# Reading a minibinder interface, side chain by side chain

The surface we are looking at is mostly oily: leucines, isoleucines, prolines and two tryptophans, spread over helices and neighbouring loops. It belongs to our target, a DUF445 family protein from Chloroflexota, or possibly one domain of it. A 68-residue minibinder lies across it with three helices. Every structure and verdict here comes from computation, with no affinity measured.

Target sequence: MSETVLPQADEELVAQVRGLLAGAPSSFEEYEAGEGRRAVVPADVTQATEAERALEHPQGILGWLWDQVARVAKMVICGPEVYDRLIVVSADEIKAKVDELLGELIARITDRLPVWLRPLVPLIRPIVAQAIAYEIHRALNQGLQTYCGVV

Starting binder: MDEFLYKLFKKKYKENKEEYKKAKKEVVKAYNEEFENGDDDDDEEKKFQKSIFKFLLNIFEKIEKEDQ

Predicted starting complex, target first:
Amino acid sequence: MSETVLPQADEELVAQVRGLLAGAPSSFEEYEAGEGRRAVVPADVTQATEAERALEHPQGILGWLWDQVARVAKMVICGPEVYDRLIVVSADEIKAKVDELLGELIARITDRLPVWLRPLVPLIRPIVAQAIAYEIHRALNQGLQTYCGVV
Amino acid sequence: MDEFLYKLFKKKYKENKEEYKKAKKEVVKAYNEEFENGDDDDDEEKKFQKSIFKFLLNIFEKIEKEDQ
Repeated sequence: MSETVLPQADEELVAQVRGLLAGAPSSFEEYEAGEGRRAVVPADVTQATEAERALEHPQGILGWLWDQVARVAKMVICGPEVYDRLIVVSADEIKAKVDELLGELIARITDRLPVWLRPLVPLIRPIVAQAIAYEIHRALNQGLQTYCGVV
Repeated sequence: MDEFLYKLFKKKYKENKEEYKKAKKEVVKAYNEEFENGDDDDDEEKKFQKSIFKFLLNIFEKIEKEDQ
């Protein structure tokens, strides 16, 4: 009798994303700068040096992880299960609608992460949350049609 | 070593050691399942991913040695 399978969302991740959306989420560059850092390439990456050039990830492992999450977030936001429900919502209502859908949105994103990346999420939750929040922020600021390339 | 990832892993280790242990176990399991078949020498992207995972596994070791 149950027609809907509701994926179980990481509630801590949902809470962090919700908190970030209440403000202005940071880009990767802003996040990395604000967290006290260094731009470091992994020390034992002789193979990674060649692979980094092939993969075009000058930001190192942290930036690569961010990009994996951001790519999946965009696929889900622009995918039919989410896009069709958001595109019909007025600009005045869309933040409330995103907040309403946030648990499902986060569950769909984490479920579509590469299988090797999903178990890392609890360890790197702040990065994952920021990347997701930033992509949602971009989608809402640019307009969903423009962000997803429909127009 | 990427000090930012080390700080995140160490923070989790200190704040919720049980979640850290579960996540580590699942990362190791995923690594073994994804890279155990021995075809990673044929794919430069897969070799890169494997090196990233080795880096992450070394972070686990460093944190746990420091706690001893």

At each step we make replacements in the binder and compare the result with the incumbent, the best design so far.

## Step 1

We begin with p.Phe4Tyr and p.Phe48Lys. In helix 1, Phe4 touches target Tyr31, Glu35, Leu62 and Ile127; in helix 3, Phe48 rests on target Trp64. Predicted binding is stronger, and both carry forward.

Tyr4 keeps Leu62 and Ile127, while Lys48 still lies against Trp64. The pose shifts, bringing binder Ala30 onto target Val115 and Trp116, and binder Tyr31 onto Trp116. That extra coverage may explain the gain, though we cannot credit either replacement alone.

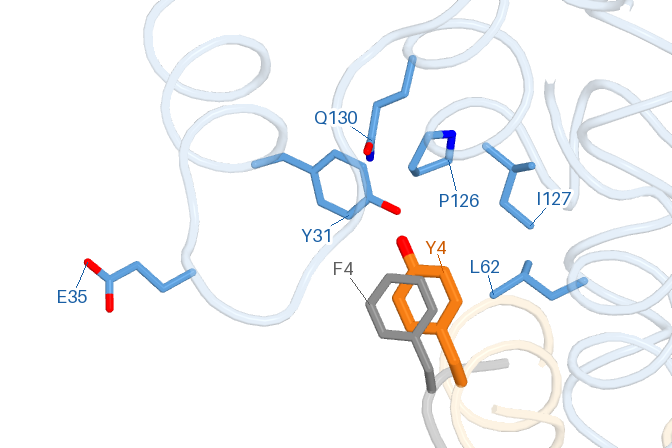
Around p.Phe4Tyr, the old side chain is gray, the new one orange, and target residues, including Tyr31, Glu35, Leu62 and Ile127, blue. In every panel, a dashed line is a polar contact in that particular model; the text counts only contacts that most of the models share.

## Step 2

Now take p.Leu8Met and p.Glu26Val. Leu8 sits against target Pro126 and Ile127, and Glu26, in helix 2, against target Pro119. Computed binding goes down sharply.

Met8 adds target Ile124 and Val26 keeps Pro119, but the binder moves. Its Val27 leaves Pro119, and its Ala30 leaves target Val115 and Trp116. Loosening helix 2 probably costs more than the local gain.

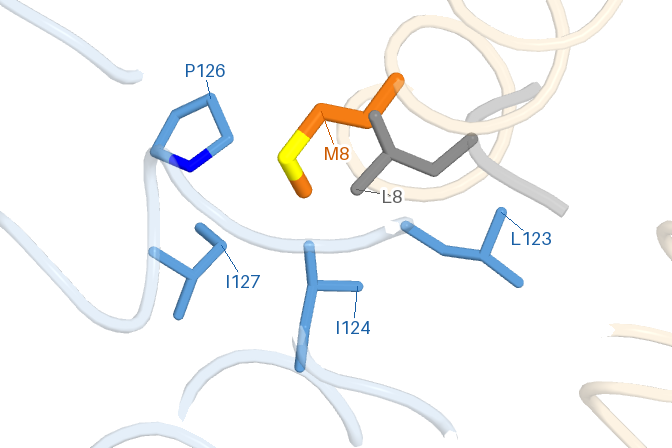
Here is p.Leu8Met beside target Ile124, Pro126 and Ile127.

## Step 3

Two loop positions change with p.Asp2Asn and p.Glu36Lys. Asp2 grazes target Pro58 and Ile61; Glu36 has no lasting contact. This design outperforms the incumbent in silico and takes its place.

Asn2 settles on Pro58, binder Leu56 gains Ile61, and Lys36 makes no steady contact. A neutral amide may suit these nonpolar neighbours better than a carboxylate, but the overall charge changes too.

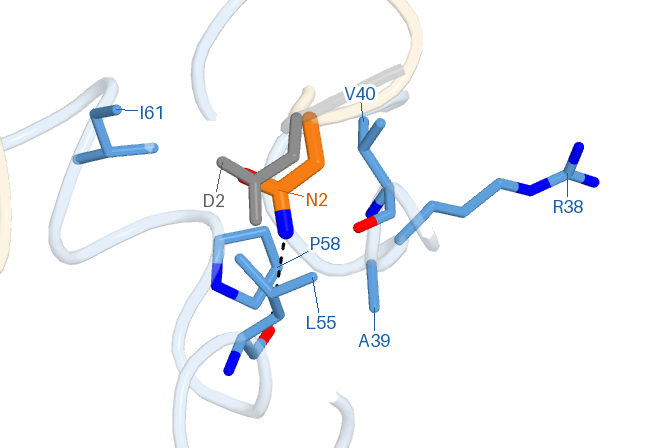
With the old binder overlaid on the new pose, p.Asp2Asn appears near target Pro58 and Ile61.

## Step 4

Consider p.Lys12Tyr with p.Gln49Phe. Lys12 touches target Leu123, near the like charge of target Arg125. Gln49 contacts target Trp64 and Trp116, hydrogen bonding to the latter. The variant is predicted to bind more weakly.

Tyr12 adds target Pro122, but Phe49 loses Trp64 and cannot make the hydrogen bond. In the shifted pose, binder Glu19 also loses its salt bridge to Arg125. The missing polar links are plausible causes.

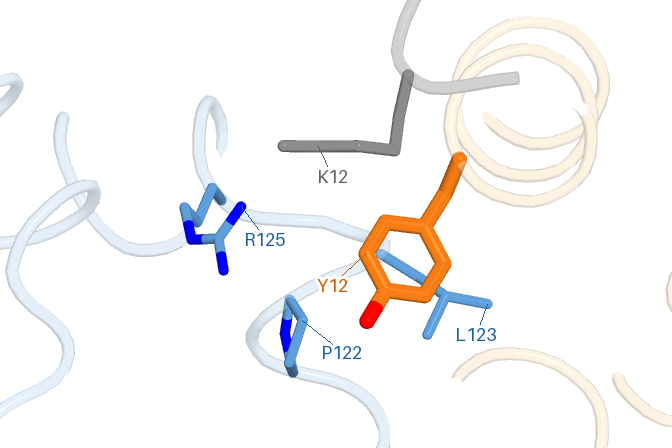
Target Pro122, Leu123 and Arg125 accompany p.Lys12Tyr.

## Step 5

Here we try p.Glu34Arg and p.Lys62Arg. Binder Glu34 only brushes target Val115, and binder Lys62 holds no regular contact. The pair is inferior by the score.

Arg34 reaches target Trp116, while Arg62 finds no partner. The pose changes: binder Val27 and Tyr31 lose Trp116, and Ala30 loses Val115. Perhaps the long arginine at 34 displaces better packing.

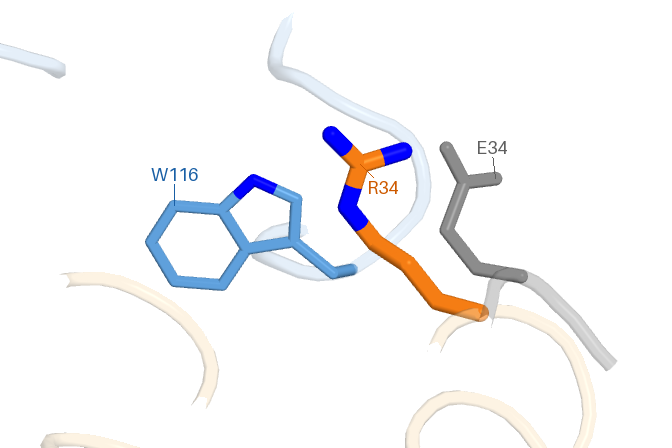
The overlay of the old binder on the new pose shows p.Glu34Arg by target Trp116.

## Step 6

We turn to p.Tyr4Glu and p.Phe55Lys. In the incumbent, Tyr4 lies on target Ile127 and Phe55 on target Ile61. Predicted binding is weaker.

Glu4 touches target Leu62 instead, and Lys55 stays on Ile61. As the binder shifts, its Leu5 loses Leu62 and its Ile52 loses target Trp116. Putting two charges against oily side chains is likely unfavorable.

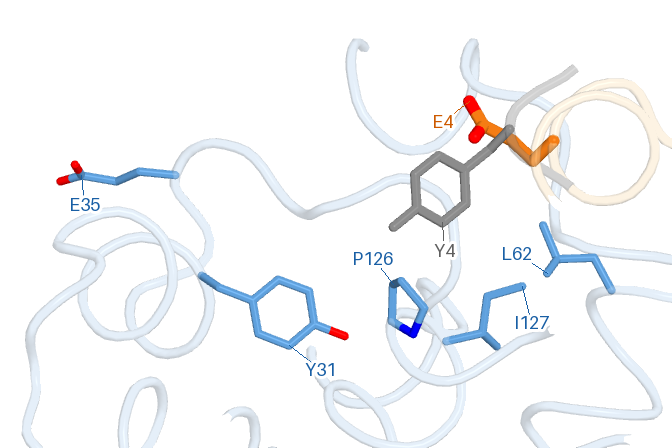
This view places p.Tyr4Glu near target Leu62, Pro126 and Ile127.

## Step 7

Position 55 changes alone in p.Phe55Met, replacing the ring that rests on target Ile61. Computed binding goes up, so Met55 joins the incumbent.

Methionine keeps Ile61. Binder Asn2 now touches it too, and binder Lys48 hydrogen bonds to the backbone of target Gln59. A flexible, nonpolar chain may fit here more comfortably than a rigid ring, without the charge that lysine brings.

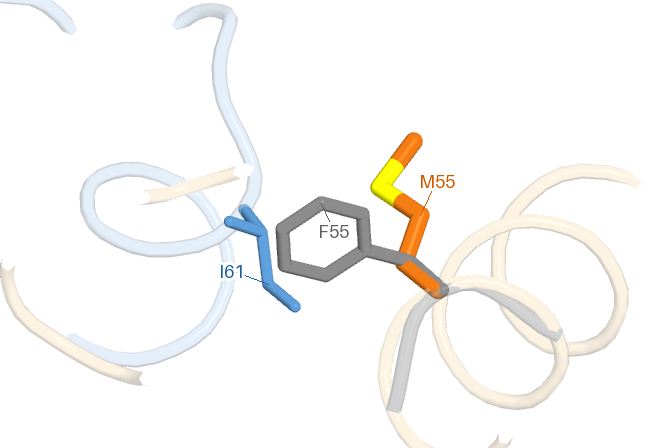
We see p.Phe55Met at target Ile61, with the old binder superimposed on the new pose.

## Step 8

With p.Ile52Val we remove one carbon from a side chain touching target Ile61, Trp64 and Trp116. Predicted binding hardly moves, and the incumbent stays.

Val52 keeps the first two contacts. Its reach to Trp116 and the bond from binder Lys48 to target Gln59 both disappear, suggesting neither is essential.

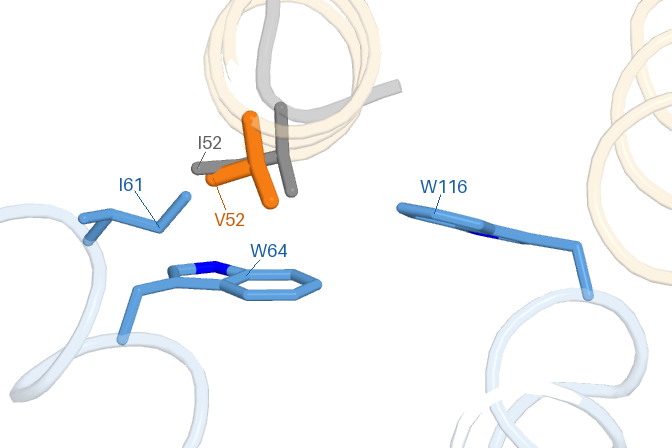
Target Ile61, Trp64 and Trp116 surround p.Ile52Val.

## Step 9

Our pair is p.Ala30Ile and p.Lys47Leu. Ala30 nestles against target Val115 and Trp116, whereas Lys47 has no stable partner. The design underperforms in silico.

Ile30 trades Val115 for target Pro119, and Leu47 stays unengaged. The pose shifts, with binder Val27 losing Pro119 and binder Tyr31 losing Trp116. Extra bulk at 30 may crowd out its neighbours.

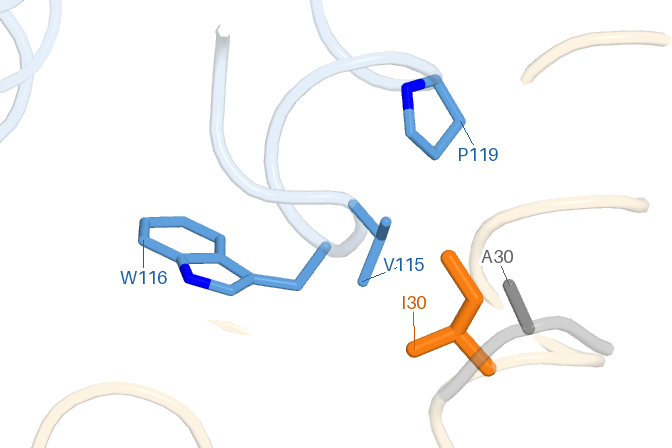
Overlaying the old binder on the new pose shows p.Ala30Ile among target Val115, Trp116 and Pro119.

## Step 10

Next come p.Asn2Tyr and p.Lys48Phe. Asn2 now contacts target Ile61 and Leu62; Lys48 lies on target Trp64 and bonds to the backbone of target Gln59. Predicted binding is much weaker.

Tyr2 finds no steady contact, and Phe48 keeps only Trp64. Binder Tyr31 and Ile52 also lose target Trp116. Both rings seem to give up useful interactions, but their shares cannot be separated.

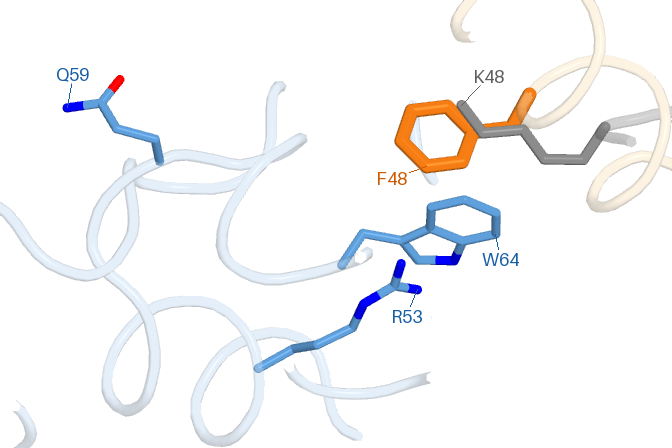
Shown with p.Lys48Phe are target Arg53, Gln59 and Trp64.

## Step 11

We combine p.Lys12Val and p.Ile52Val. Lys12 touches target Leu123 near target Arg125, and Ile52 meets target Ile61, Trp64 and Trp116. By the score it is about even, so neither is kept.

Both valines preserve the packing. Removing the like charge beside Arg125 brings no evident benefit, so that repulsion is probably mild.

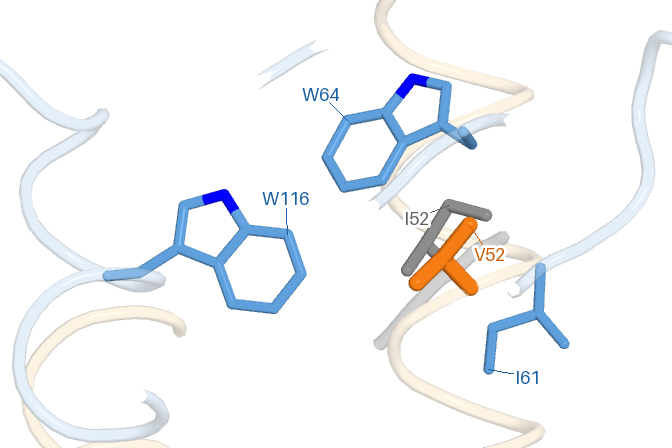
The close-up shows p.Ile52Val against target Ile61, Trp64 and Trp116.

## Step 12

A single hydroxyl arrives with p.Phe53Tyr, on a ring that leans on target Trp116. This variant is predicted to bind more weakly.

Tyr53 keeps that contact and hydrogen bonds to the Trp116 backbone. However, binder Ala30 loses target Val115 and Trp116, and binder Leu8 loses target Ile127. The new bond apparently fails to repay the disturbed packing.

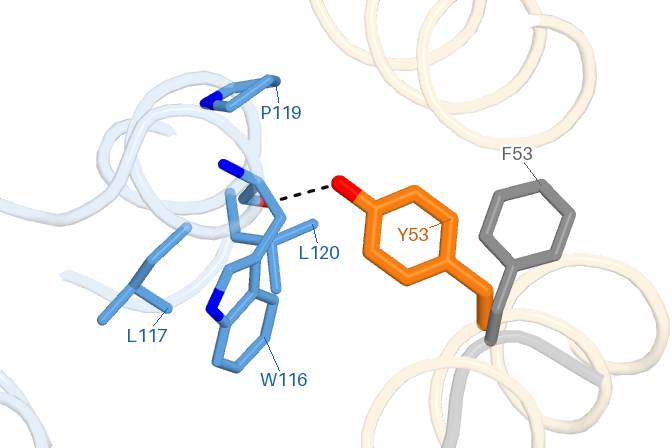
Target Trp116, Leu117, Pro119 and Leu120 frame p.Phe53Tyr, with the old binder laid over the new pose.

## Step 13

Now p.Asp42Ala accompanies p.Ile52Val. Asp42 is a loop residue without consistent target contact, while Ile52 touches target Ile61, Trp64 and Trp116. Computed binding is essentially unchanged, and we keep the incumbent.

Ala42 gains no partner and Val52 lets go of Trp116. The slightly smaller side chain again seems adequate.

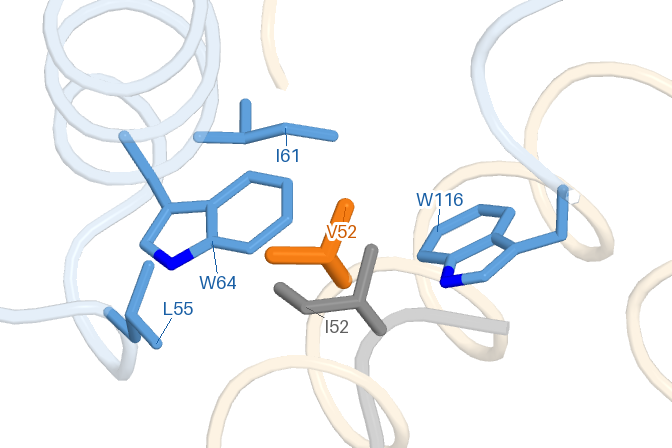
Here p.Ile52Val sits near target Leu55, Ile61, Trp64 and Trp116.

## Step 14

Take p.Asn2Glu and p.Tyr20Pro. Asn2 lies against target Ile61 and Leu62, and Tyr20, in helix 2, skims target Leu123. The result is far inferior by the score.

Glu2 keeps only Ile61, and Pro20 contacts Leu123. Binder Leu5 loses Leu62, Leu8 loses target Ile127, and Glu19 loses its salt bridge to target Arg125. Proline, lacking a backbone NH, may distort the helix, while Glu2 returns a charge to oily surroundings.

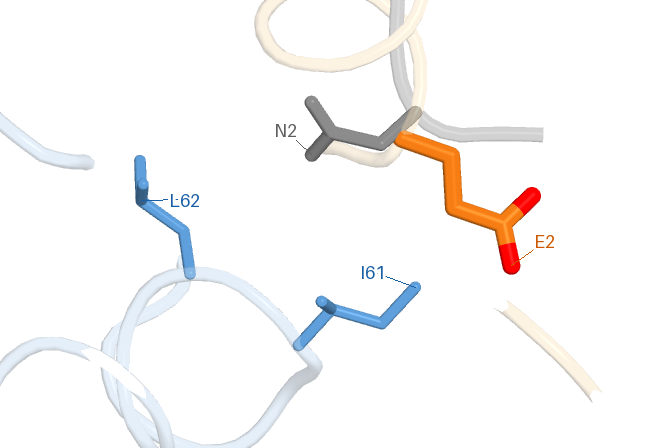
Target Ile61 and Leu62 are drawn beside p.Asn2Glu.

## Step 15

We introduce p.Leu5Tyr and p.Ile52Trp. Leu5 fits against target Ile61, Leu62 and Leu65, and Ile52 against target Ile61, Trp64 and Trp116. Computed binding drops steeply.

The binder has no reliable modelled placement, so we cannot describe new contacts. Large rings may simply overfill these well-surrounded positions, though either could be responsible.

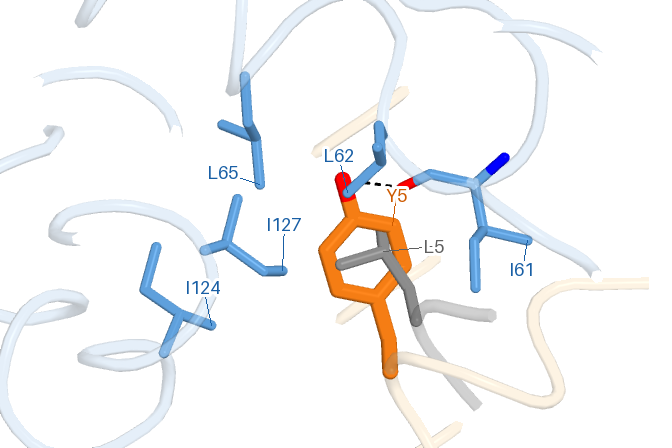
Around p.Leu5Tyr are target Ile61, Leu62, Leu65, Ile124 and Ile127.

## Step 16

This time p.Ala30Ile comes alone, at the alanine touching target Val115 and Trp116. It underperforms the incumbent in silico.

Ile30 again contacts Trp116 and target Pro119. Binder Val27 loses Pro119, while binder Tyr31 loses its packing on Trp116 and Gln49 its hydrogen bond there. This replacement is sufficient for a predicted loss, probably because the space suits a small residue.

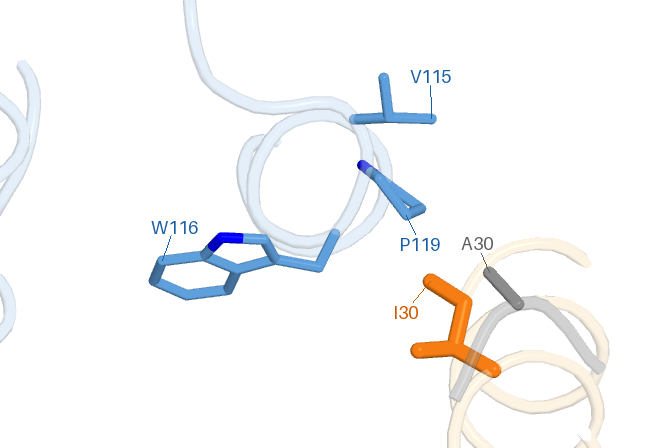
With the old binder placed on the new pose, p.Ala30Ile is seen beside target Val115, Trp116 and Pro119.

## Step 17

Consider p.Asn2Val and p.Lys7His. Asn2 touches target Ile61 and Leu62, while Lys7 just reaches target Gln47. Computed binding goes down.

Val2 only grazes Ile61, His7 has no lasting contact, and the bond from binder Lys48 to target Gln59 disappears. Nonpolar character alone seems insufficient at position 2, although His7 may contribute.

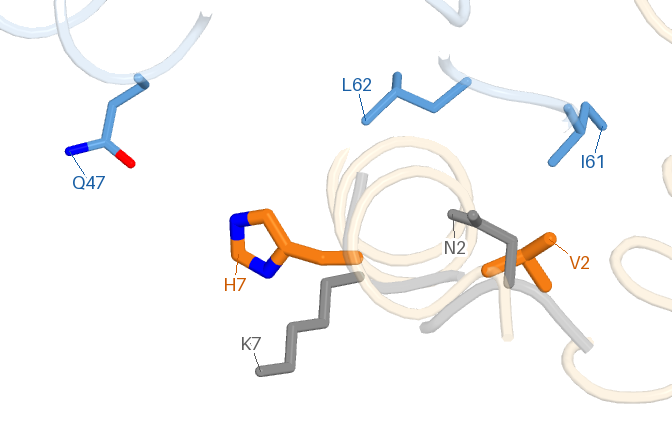
Both p.Asn2Val and p.Lys7His appear with target Gln47, Ile61 and Leu62.

## Step 18

In helix 3, p.Ser51Ala replaces a serine with no steady hold on the target. Predicted binding stays about level, so Ser51 remains.

Ala51 likewise makes no regular contact, which probably explains the indifference. Binder Ile52 loses target Trp116 at no clear cost.

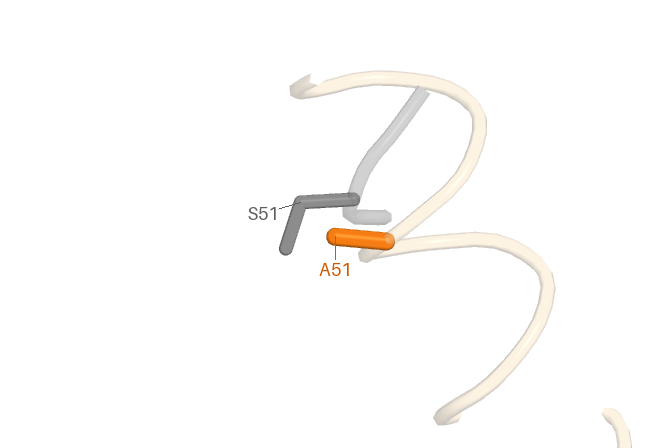
No target residue is near enough to draw beside p.Ser51Ala.

## Step 19

Also in helix 3, p.Asn58Lys changes a residue with no persistent partner. The design roughly ties in silico and is not adopted.

Lys58 stays unengaged. The bond from binder Lys48 to target Gln59 vanishes, again suggesting it is dispensable.

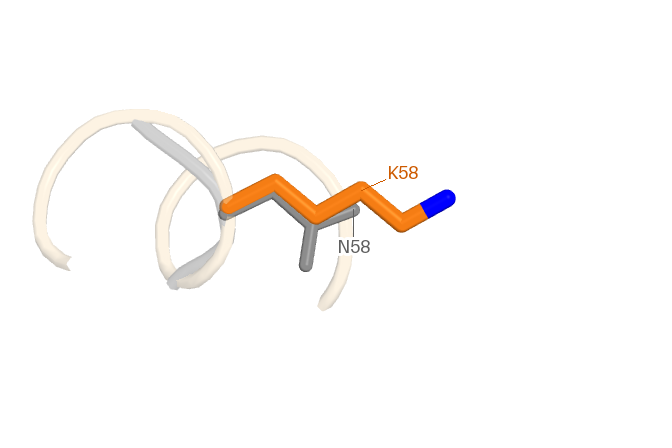
The old binder is overlaid on the new pose at p.Asn58Lys, with no target residue close enough to show.

## What this target wants

The best design emerges from step 7 and carries p.Asp2Asn, p.Phe4Tyr, p.Glu36Lys, p.Phe48Lys and p.Phe55Met. It is predicted to bind much more tightly than the start, with a confidently modelled interface.

Final binder: MNEYLYKLFKKKYKENKEEYKKAKKEVVKAYNEEFKNGDDDDDEEKKKQKSIFKMLLNIFEKIEKEDQ

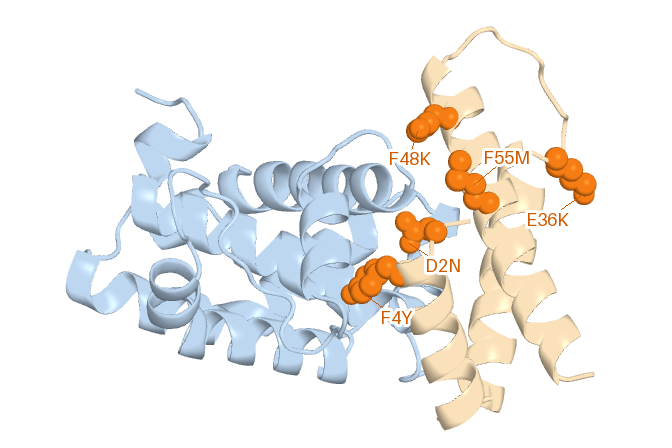
The final complex shows the target in pale blue, the binder in pale orange, and side chains that differ from the start as orange spheres.

The predictions favor close nonpolar packing from all three helices. Binder Tyr4, Leu5, Leu8 and Phe9 cover target Leu62, Leu65, Leu123 and Ile127. Binder Val27, Ala30, Tyr31 and Phe53 gather around target Trp116, while binder Ile52, Met55 and Leu56 meet target Ile61.

Single replacements give the firmest preferences: small alanine at binder position 30, phenylalanine over tyrosine at 53, methionine over phenylalanine at 55, and either isoleucine or valine at 52. Paired replacements more tentatively favor Asn2 and Lys48, along with Gln49 bonded to target Trp116 and Glu19 paired with target Arg125.

The same predictions discourage large rings at binder positions 5 and 52, charges at 4 and 55, and proline within helix 2, though these all come from paired changes. Above all, they favor preserving the packing around target Trp116, since a new contact often comes at the expense of several existing ones.